Nanobody substitutions against the SufBD protein of Oscillospiraceae

The chemical problem at this site is a mixed surface. Small greasy features of the target (Pro100, Pro142, Leu143 and the ring of Tyr63) lie among basic side chains (Lys99, Arg104, Lys146, Arg149), with a polar loop of Asp138, Ser139 and Thr140 between them. A binder has to cover the greasy parts while giving the positive charges suitable partners. The target is the SufBD protein from Oscillospiraceae, possibly one domain of it; SufB and SufD proteins take part in iron-sulfur cluster assembly. Everything said here about structure and binding comes from computation, and none of it has been measured in a laboratory.

Target sequence: MRGRAMTPVTQPELARLLEGLRDRNAAEGYACLKQLLAESGRTAAVYPHWDALIALTEEESAYLRARGLLLLAANARWDTENRLDRDLERLLAHLTDKKPTVARQFLAALPQVAQARPDLAPRIRQALLCADTSAYPDSTRPLVEKDLRAALNALQTPAG

The binder is a nanobody, a single antibody domain that reaches its target mainly through three loops, CDR1 to CDR3. Residues are numbered sequentially along each chain, not by an antibody scheme.

Starting binder sequence: QVQLVESGGGLVQPGGSLRLSCAASGSIFDFGLMGWYRQAPGEQRESVASMIDDDITRYADSVKGRFTISRDNAKNTVALQMNSLKPEDTAVYYCHAVVDTGIDFREYWGQGTQVTVSS

The predicted pose of the binder on its target:
């Protein structure tokens, strides 16, 4: 079925992919991320695991935090239970994640969230305007600031 | 292994011009940020100018209007055109480049080139 038509990932396969996000081999974890992101673009099968994805965003590993943030953003389109409303502020704290490379990945994903949930776009825009990057080193902070401006512009651009 | 090599420094009279150049050698990287820092004796190192990709520039207030940064991304080079030089521009100038690996930023620094503005 997967080869000829879109089919949901089976629950055992989904569980394997979710566990694989934590693989010590970074390439294997990334491969699992790519498959879960692809599924999130097709179906809501990943969305019920929202709390597991939230847990990733609290991990010490920057890889895990970024993977959680990207999967939550990809599942904003499926947020029929308004889980984003509960969790938005804790996610927006990652606009200034202790690792700036995580912040940059989340900043790149935020327009997708605002498109999926236009009612939350004002709160996202306000958080972008208030984000304080002054703790990042001078030598690399301009890269994060560029991404903040790009995200603000993308939220201000009219759809179509 | 990446090396940044500066050139173009030297002695110049006040009001003169110099052009610094920096080339990256070794492994090929797509540097998201390249720029110039300087450090005068007894001073902290300060950012002079930087360029993100090939379009966003930043300048220290003390050099705006006098210095121009440019990049040639095909050659992984960055240049600093310095006009209307003043004695307070005297410093060692360092090339700086940054790669975002997705995990960490990797920063590279040149060895520095002396610019002296004096009679």
């Amino acid at each position: 079925m997967r080869g000829r038509a879109m089919t949901p990932v089976t629950q055992p396969e989904l569980a394997r992919l979710l566990e694989g996000l934590r693989d010590r081999n970074a390439a294997e974890g990334y491969a699992c991320l790519k498959q879960l992101l692809a599924e999130s673009g097709r179906t809501a099968a990943v969305y019920p695991h929202w709390d597991a994805l939230i847990a990733l965003t609290e991990e010490e590993s920057a890889y895990l935090r970024a993977r959680g943030l990207l999967l939550l953003a990809a599942n904003a389109r499926w947020d029929t239970e308004n889980r984003l409303d509960r969790d938005l502020e804790r996610l927006l704290a990652h606009l200034t994640d202790k690792k700036p490379t995580v912040a940059r990945q989340f900043l790149a994903a935020l327009p997708q969230v605002a498109q999926a949930r236009p009612d939350l776009a004002p709160r996202i825009r306000q958080a972008l305007l208030c984000a304080d990057t002054s703790a990042y080193p001078d030598s690399t902070r301009p890269l994060v600031e560029k991404d903040l401006r790009a995200a603000l512009n993308a939220l201000q651009t009219p759809a179509g | 292994q990446v090396q940044l090599v500066e050139s173009g420094g030297g002695l110049v009279q006040p009001g003169g011009s110099l052009r610094l150049s920096c080339a990256a050698s070794g492994s090929i990287f797509d540097f998201g940020l390249m720029g110039w820092y300087r450090q005068a004796p007894g001073e902290q190192r300060e950012s002079v100018a930087s360029m993100i990709d090939d379009d966003i520039t930043r300048y220290a207030d003390s050099v705006k209007g006098r210095f121009t940064i440019s990049r040639d991304n095909a050659k992984n080079t960055v240049a600093l055109q310095m006009n209307s030089l003043k004695p307070e521009d005297t410093a060692v100038y360092y090339c700086h480049a940054v790669v975002d690996t997705g995990i960490d930023f990797r920063e590279y620094w040149g060895q520095g080139t002396q610019v002296t503005v004096s009679s």

In the starting model, CDR3 covers the Pro100 to Gln105 helix and the polar loop, while CDR1 and CDR2 sit over Pro142, Leu143 and Lys146. Each candidate below is compared with the parent sequence, meaning the best design so far.

1. The first candidate carries F105S, in CDR3. Under F105S, binding to the target is predicted to be much worse, so the parent sequence stays as it is. In the parent, binder Phe105 packs against target Pro100, Thr101, Arg104, Thr140 and Leu143. With Ser105 the model finds no placement it can trust, so no new contacts can be read. A likely reason is that serine is too small and polar to replace the greasy surface of phenylalanine.

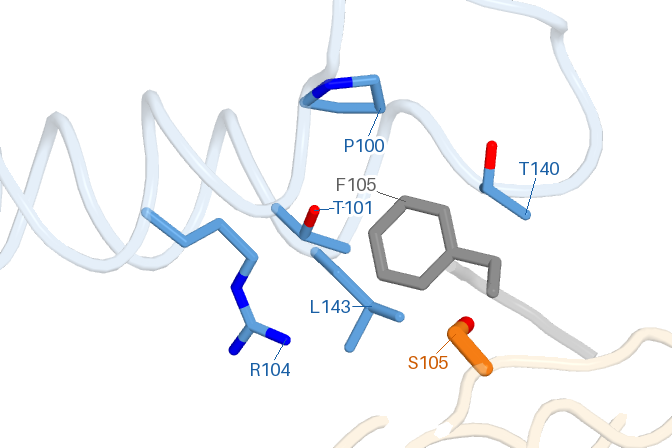
Close-up of F105S laid onto the earlier design's pose, with the old side chain in gray, the new one in orange and target residues Pro100, Thr101, Arg104, Thr140 and Leu143 in blue. These views use one predicted model apiece and draw its polar contacts as dashes; the description keeps to bonds found in a majority of the models.

2. The next substitution is I103F, also in CDR3. Annotation for the binder: I103F is predicted to make it bind the target better, and it is carried forward. Binder Ile103 packs on target Tyr63, and its backbone hydrogen-bonds to target Thr101. Phe103 does both as well, so the kinds of contact do not change. The gain may come from the larger aromatic side chain offering more surface to the ring of Tyr63. The parent sequence now has Phe103.

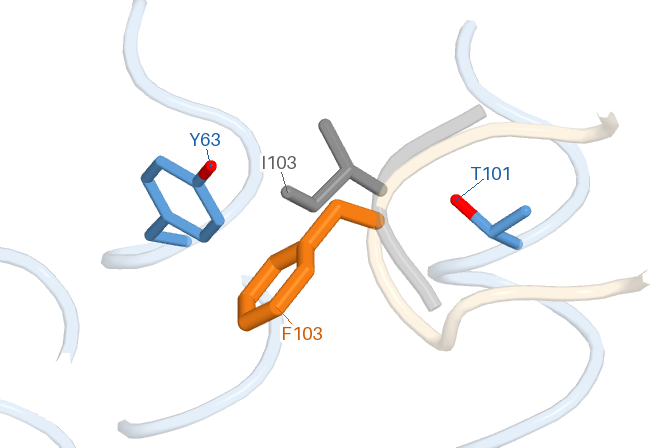
Close-up of I103F with target residues Tyr63 and Thr101.

3. This candidate carries R106P, near the end of CDR3. The R106P variant of this binder is predicted to be a far weaker binder than the parent sequence, which is kept. Binder Arg106 has no steady contact with the target, so lost contacts cannot explain the result. Pro106 leaves the model without a dependable pose. Proline restricts the backbone, and it may disturb the shape of a loop whose neighbors do touch the target.

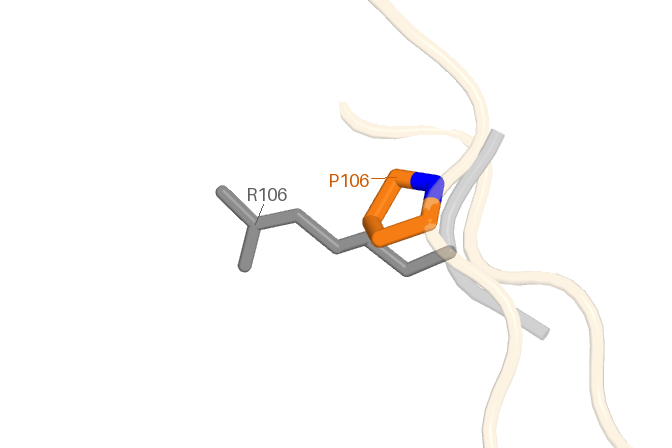
Close-up of R106P, where no target residue is close enough to be drawn.

4. Here the substitution is I52T, in CDR2. Under I52T, the interface with the target is predicted to become much weaker, and the parent sequence stands. Binder Ile52 packs on target Pro142, Leu143 and Lys146. Once it is Thr52, the binder's position on the target is no longer predicted with confidence. Threonine is smaller and more polar than isoleucine, so it probably covers the greasy pair of Pro142 and Leu143 less well.

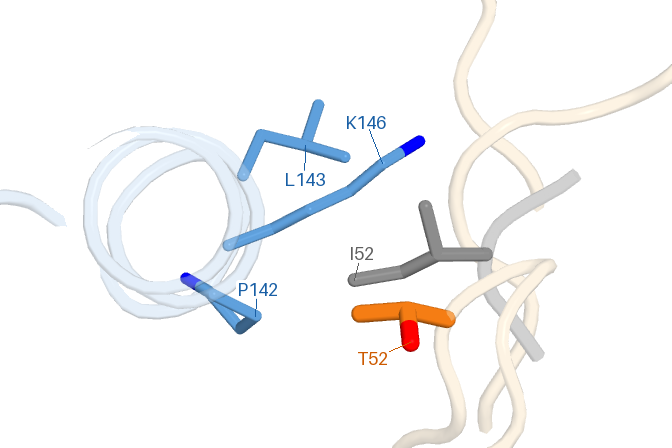
Close-up of I52T with target residues Pro142, Leu143 and Lys146.

5. The candidate carries R58Y, at the far end of CDR2. Taken on its own, R58Y appears in the modelling to disfavor binding strongly, and it is not kept. Binder Arg58 packs on target Pro142 and forms a salt bridge with target Glu145, though it also lies near the like charge of target Arg149. Tyrosine would remove that repulsion, yet no reliable pose emerges. Losing the positive charge that pairs with Glu145 may cost more than the relief is worth.

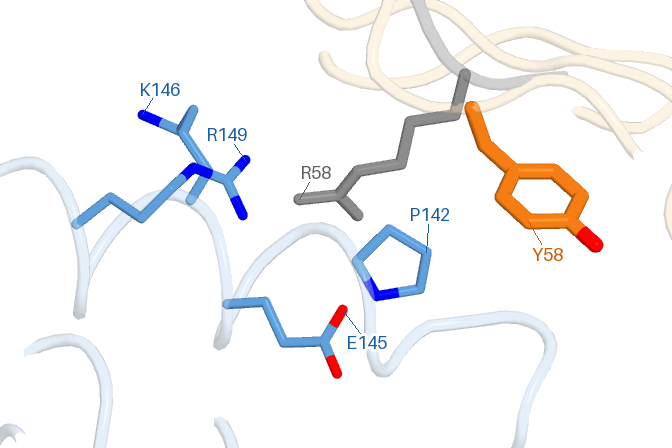
Close-up of R58Y laid onto the earlier design's pose, with target residues Pro142, Glu145, Lys146 and Arg149.

6. Next is E107Y, in the last part of CDR3. Entry for the E107Y variant of this binder. Verdict: a severely impaired binder, by prediction, and the parent sequence is unchanged. Binder Glu107 hydrogen-bonds to target Ser139 and packs on target Thr140. For Tyr107 the model offers no trustworthy arrangement. Tyrosine is polar enough to hydrogen-bond, so its bulk is the likelier difficulty beside this small polar loop.

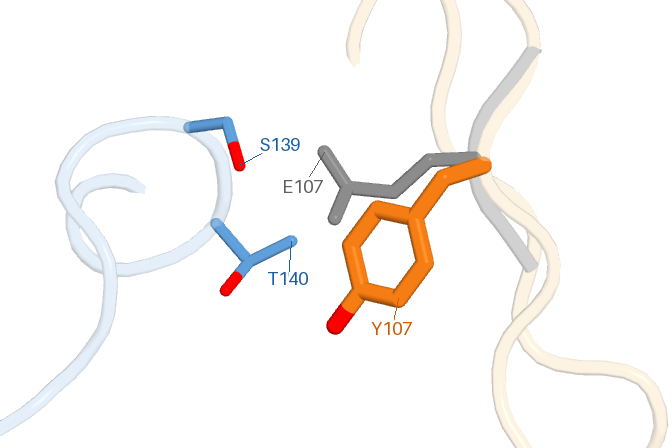
Close-up of E107Y laid onto the earlier design's pose, with target residues Ser139 and Thr140.

7. This candidate combines L33K in CDR1 with G102P and F105K in CDR3. Under L33K, G102P and F105K together, binding to the target is predicted to be much worse, and none of them is carried forward. In the parent, binder Leu33 packs on target Leu143, the backbone of Gly102 hydrogen-bonds to target Gln105, and Phe105 covers the greasy patch around Pro100 and Leu143. The combination has no confidently predicted pose. Replacing greasy side chains with lysines near target Arg104 and Lys146 probably hurts, but the shares of the three substitutions cannot be separated.

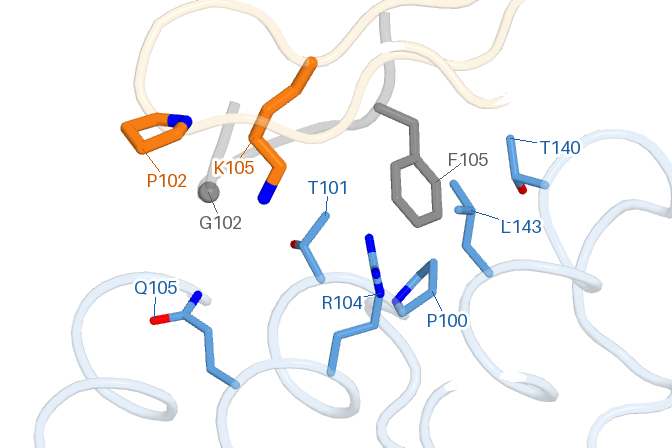
Close-up of F105K and G102P laid onto the earlier design's pose, with target residues Pro100, Thr101, Arg104, Gln105, Thr140 and Leu143.

8. The substitution is G102F, in CDR3. Annotation for the binder: G102F is predicted to make it bind the target much worse, so Gly102 remains in the parent sequence. The contribution of Gly102 is a backbone hydrogen bond to target Gln105. With Phe102 the model cannot settle the binder on the target. A large ring where there was no side chain at all may keep the backbone from approaching as it did.

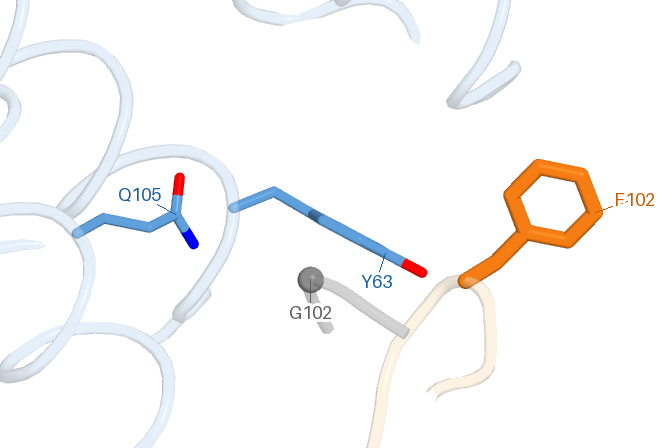
Close-up of G102F laid onto the earlier design's pose, with target residues Tyr63 and Gln105.

9. This candidate carries R58N, in CDR2. The R58N variant of this binder is predicted to be a far weaker binder than the parent sequence, which is retained. Binder Arg58 packs on target Pro142 and pairs with target Glu145, close to target Arg149. Asn58 yields no firm pose. Asparagine is shorter and uncharged, so it cannot form the salt bridge with Glu145, which fits the loss.

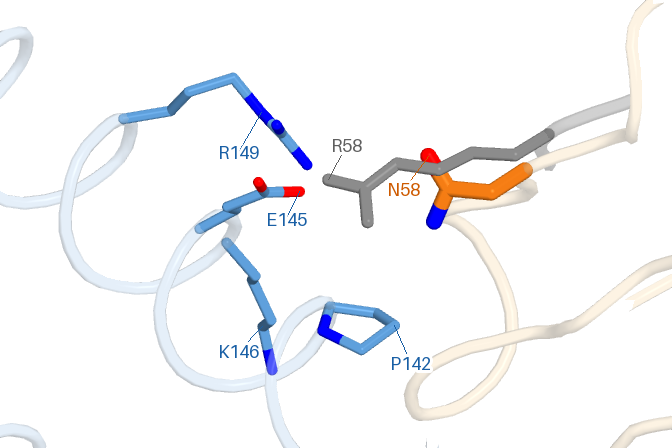
Close-up of R58N with target residues Pro142, Glu145, Lys146 and Arg149.

10. G32N in CDR1, R58Y in CDR2 and D104E in CDR3 are made together. Under this combination, the interface with the target is predicted to become much weaker, and the parent sequence is kept. Binder Gly32 only grazes target Leu143, Arg58 pairs with target Glu145, and Asp104 forms a salt bridge with target Lys99. The new side chains have no dependable placement. R58Y alone is already predicted to be strongly harmful, which could account for the result; G32N and D104E remain unjudged.

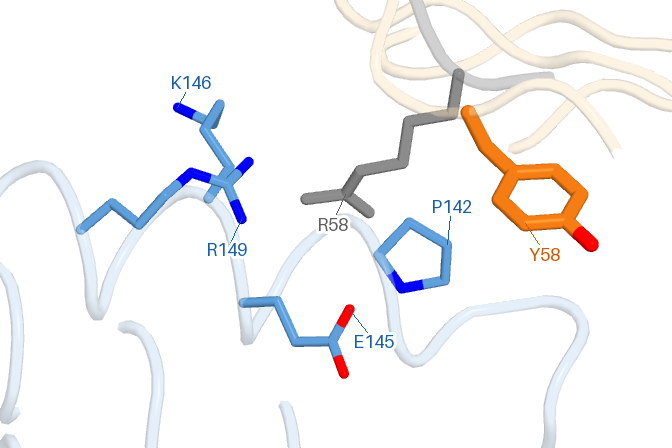
Close-up of R58Y laid onto the earlier design's pose, with target residues Pro142, Glu145, Lys146 and Arg149.

11. The substitution is G32Y, in CDR1. Taken on its own, G32Y appears from the computed result to disfavor binding strongly, and Gly32 stays. In the parent, binder Gly32 has only marginal contact with target Leu143, so little is lost directly. The model is unsure where the Tyr32 variant sits. The likeliest problem is size, since a bulky ring enters a place where the parent has no side chain.

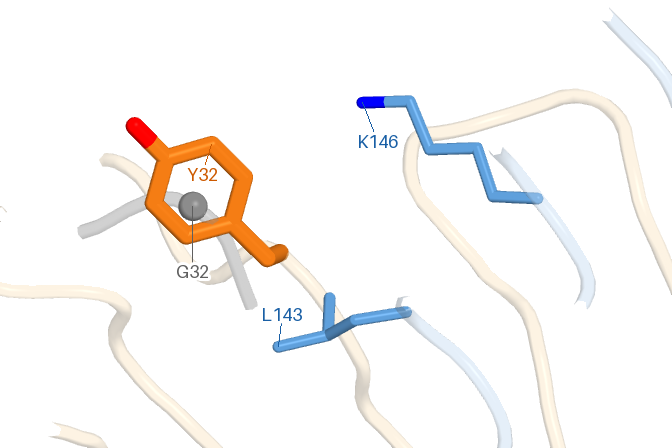
Close-up of G32Y with target residues Leu143 and Lys146.

12. This candidate joins F29L in CDR1, R58Y in CDR2 and D104E in CDR3. Entry for the F29L, R58Y and D104E variant of this binder. Verdict: predicted to be a severely impaired binder, and the parent sequence stands. Binder Phe29 has no steady target contact, whereas Arg58 pairs with target Glu145 and Asp104 with target Lys99. No credible pose is available for the combination. R58Y is enough to explain the outcome, so the effects of F29L and D104E stay unknown.

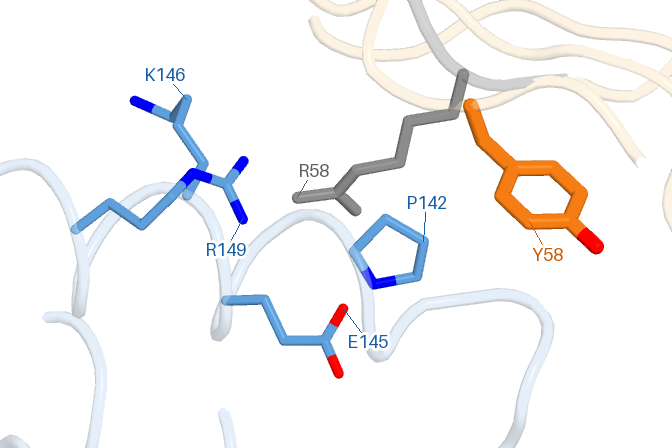
Close-up of R58Y laid onto the earlier design's pose, with target residues Pro142, Glu145, Lys146 and Arg149.

13. Next comes D100E, in CDR3. Under D100E, binding to the target is predicted to be much worse, and Asp100 is retained. Binder Asp100 forms a salt bridge with target Arg104. Glu100 has the same negative charge, but the model gives it no reliable position. Because charge is conserved, the extra length of glutamate is the plausible cause: the fit here seems to depend on reach as well as sign.

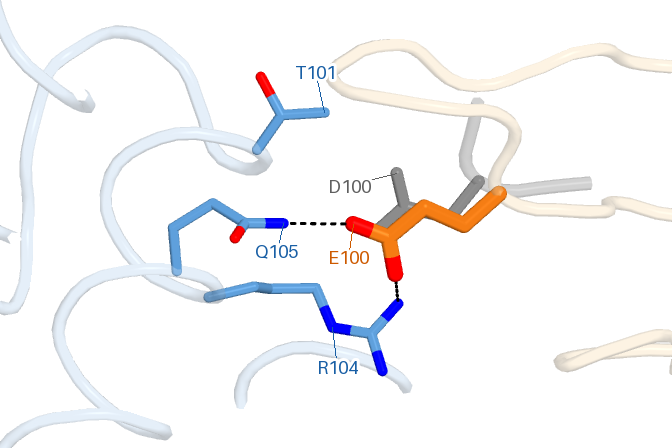
Close-up of D100E with target residues Thr101, Arg104 and Gln105.

14. This candidate combines I56T in CDR2 with T101N and F105I in CDR3. Annotation for the binder: I56T, T101N and F105I together are predicted to make it bind the target much worse, so the parent sequence is unchanged. Here a pose can be read. Binder Ile105 still packs on target Pro100, Thr101 and Thr140, but no longer on Arg104 or Leu143. Thr56 just brushes target Lys146 and Arg149, and Asn101, like Thr101 before it, has no steady contact. The backbone hydrogen bond from Phe103 to target Thr101 disappears. There are gains too: binder Leu33 packs on target Pro142, Asp53 forms a salt bridge with target Lys146, and Asp100 hydrogen-bonds to target Thr101. The contacts therefore do not fully explain so large a loss, and no single substitution can be blamed.

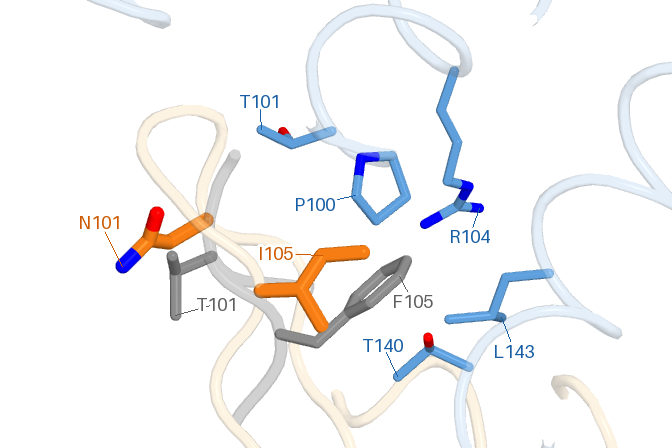
Close-up of F105I and T101N with target residues Pro100, Thr101, Arg104, Thr140 and Leu143.

15. The substitution is F105N, in CDR3. The F105N variant of this binder is predicted to be a far weaker binder than the parent sequence, which keeps Phe105. That phenylalanine packs on target Pro100, Thr101, Arg104, Thr140 and Leu143. Asn105 leaves the pose unresolved. Asparagine is polar and smaller, so it is probably a poor cover for Pro100 and Leu143.

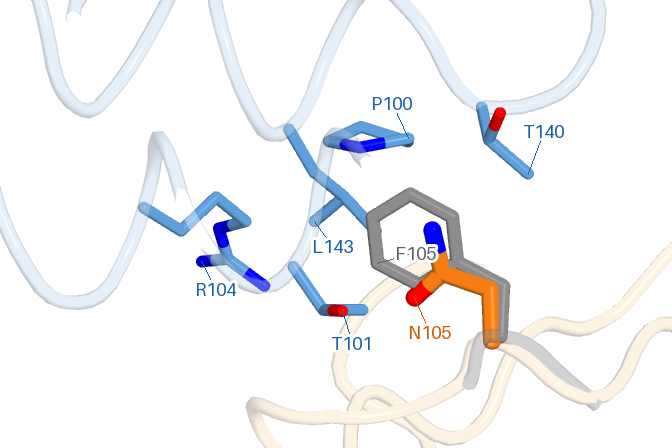
Close-up of F105N laid onto the earlier design's pose, with target residues Pro100, Thr101, Arg104, Thr140 and Leu143.

16. Here I52R is made in CDR2. Under I52R, the interface with the target is predicted to become much weaker, and Ile52 stays. Binder Ile52 packs on target Pro142, Leu143 and Lys146. Arg52 has no placement that the model supports. Arginine brings a positive charge to a greasy spot beside the equally positive Lys146, which is a likely source of trouble.

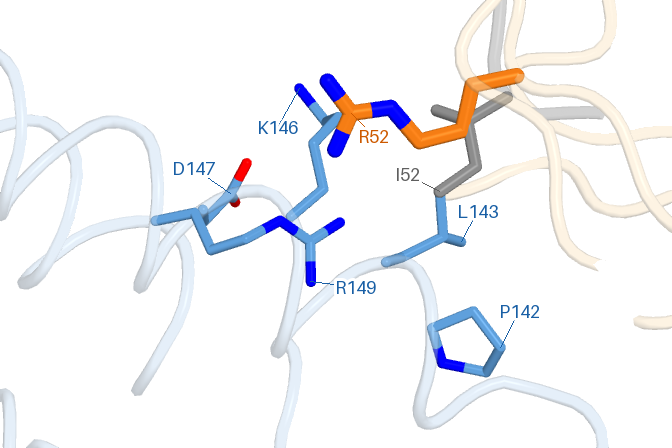
Close-up of I52R laid onto the earlier design's pose, with target residues Pro142, Leu143, Lys146, Asp147 and Arg149.

17. G102T, F103W and E107N, all in CDR3, are made together. Taken as a set, they appear in the prediction to disfavor binding strongly, and none is adopted. In the parent, the backbones of binder Gly102 and Phe103 hydrogen-bond to target Gln105 and Thr101 respectively, Phe103 packs on target Tyr63, and Glu107 hydrogen-bonds to target Ser139. No clear pose replaces these contacts. Changing the size of several contacting side chains at once may upset the loop's fit, but which change matters most is unknown.

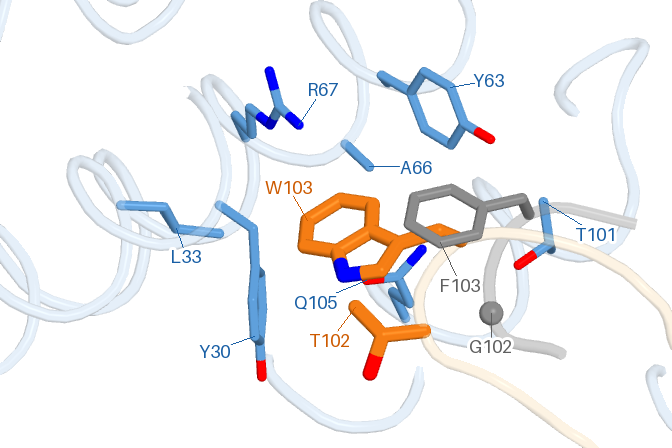
Close-up of F103W and G102T with target residues Tyr30, Leu33, Tyr63, Ala66, Arg67, Thr101 and Gln105.

18. This candidate combines G32N in CDR1, I56T in CDR2 and F105I in CDR3. Entry for the G32N, I56T and F105I variant of this binder. Verdict: an improved binder, by prediction, and all three substitutions are carried forward. Binder Asn32 now packs on target Leu143, Thr56 still packs on target Lys146, and Ile105 keeps only Pro100 from the contacts of Phe105. Elsewhere, binder Tyr37 gains a hydrogen bond to target Asp138, and Asp53 and Asp55 form salt bridges with target Lys146. Arg58 is no longer close to the like charge of target Arg149. Against this, Val98 stops packing on target Thr140, and Phe103 loses its backbone hydrogen bond to target Thr101. The added charge pairing at Lys146 may outweigh these losses, though the share of each substitution is not isolated.

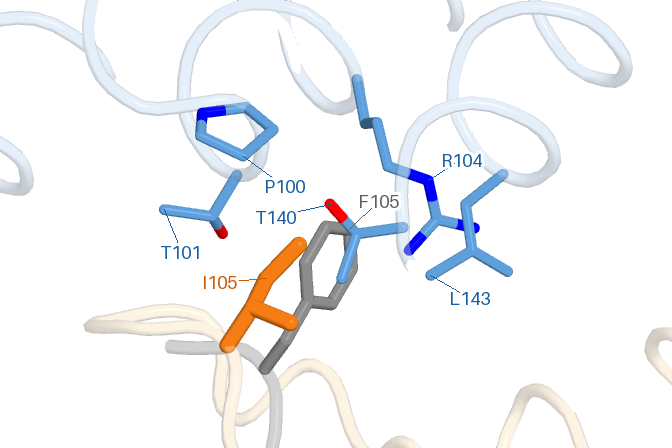
Close-up of F105I with target residues Pro100, Thr101, Arg104, Thr140 and Leu143.

The best design overall is this last one, which differs from the starting binder by G32N, I56T, I103F and F105I. It is predicted to bind far better than the start, with moderate confidence in its modelled interface.

Final binder sequence: QVQLVESGGGLVQPGGSLRLSCAASGSIFDFNLMGWYRQAPGEQRESVASMIDDDTTRYADSVKGRFTISRDNAKNTVALQMNSLKPEDTAVYYCHAVVDTGFDIREYWGQGTQVTVSS

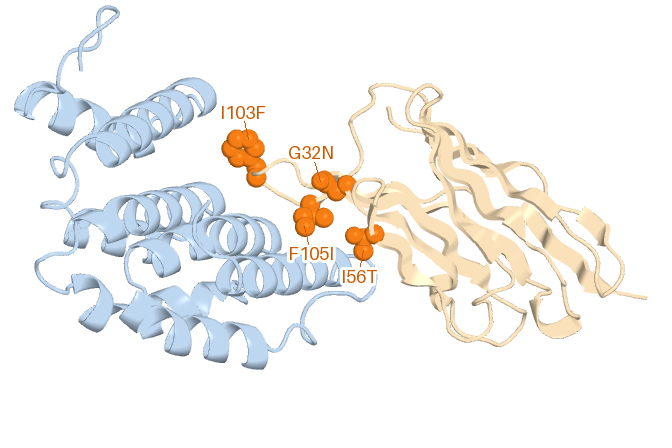
The whole final complex, with the target in pale blue, the binder in pale orange and the side chains that differ from the start shown as orange spheres.

What this target wants from a binder

The predictions favor greasy side chains over the target's greasy patches. Binder position 52 needs one such as isoleucine against Pro142 and Leu143; both threonine and arginine are predicted to do much worse. Position 105 also wants a hydrophobic side chain. Serine and asparagine fare badly there, while isoleucine appears in both a much worse combination and the best design, so it is workable in the right company but not proven better than phenylalanine. At position 103, phenylalanine is favored over isoleucine against Tyr63; tryptophan is seen only in a losing combination.

Charge needs the right sign and the right length. Aspartate at position 100 suits Arg104, and glutamate does not replace it. Asp53 and Asp55 face Lys146 in the final model and are worth keeping, although neither has been varied. Arginine at position 58 is favored over tyrosine and asparagine. Its pairing with Glu145 may be only part of the reason, since packing on Pro142 is the contact that stands out in the final model.

Some positions have little room. Glycine at 102 is preferred to phenylalanine, glutamate at 107 to tyrosine, and position 32 does not accept tyrosine, though asparagine is compatible with the best design. Proline at 106 is best avoided even though that residue does not touch the target.

Combinations call for caution. Candidates 14 and 18 share I56T and F105I and differ only in T101N versus G32N, yet their predicted outcomes are opposite. Either T101N hurts, G32N helps, or both; testing each alone would settle which.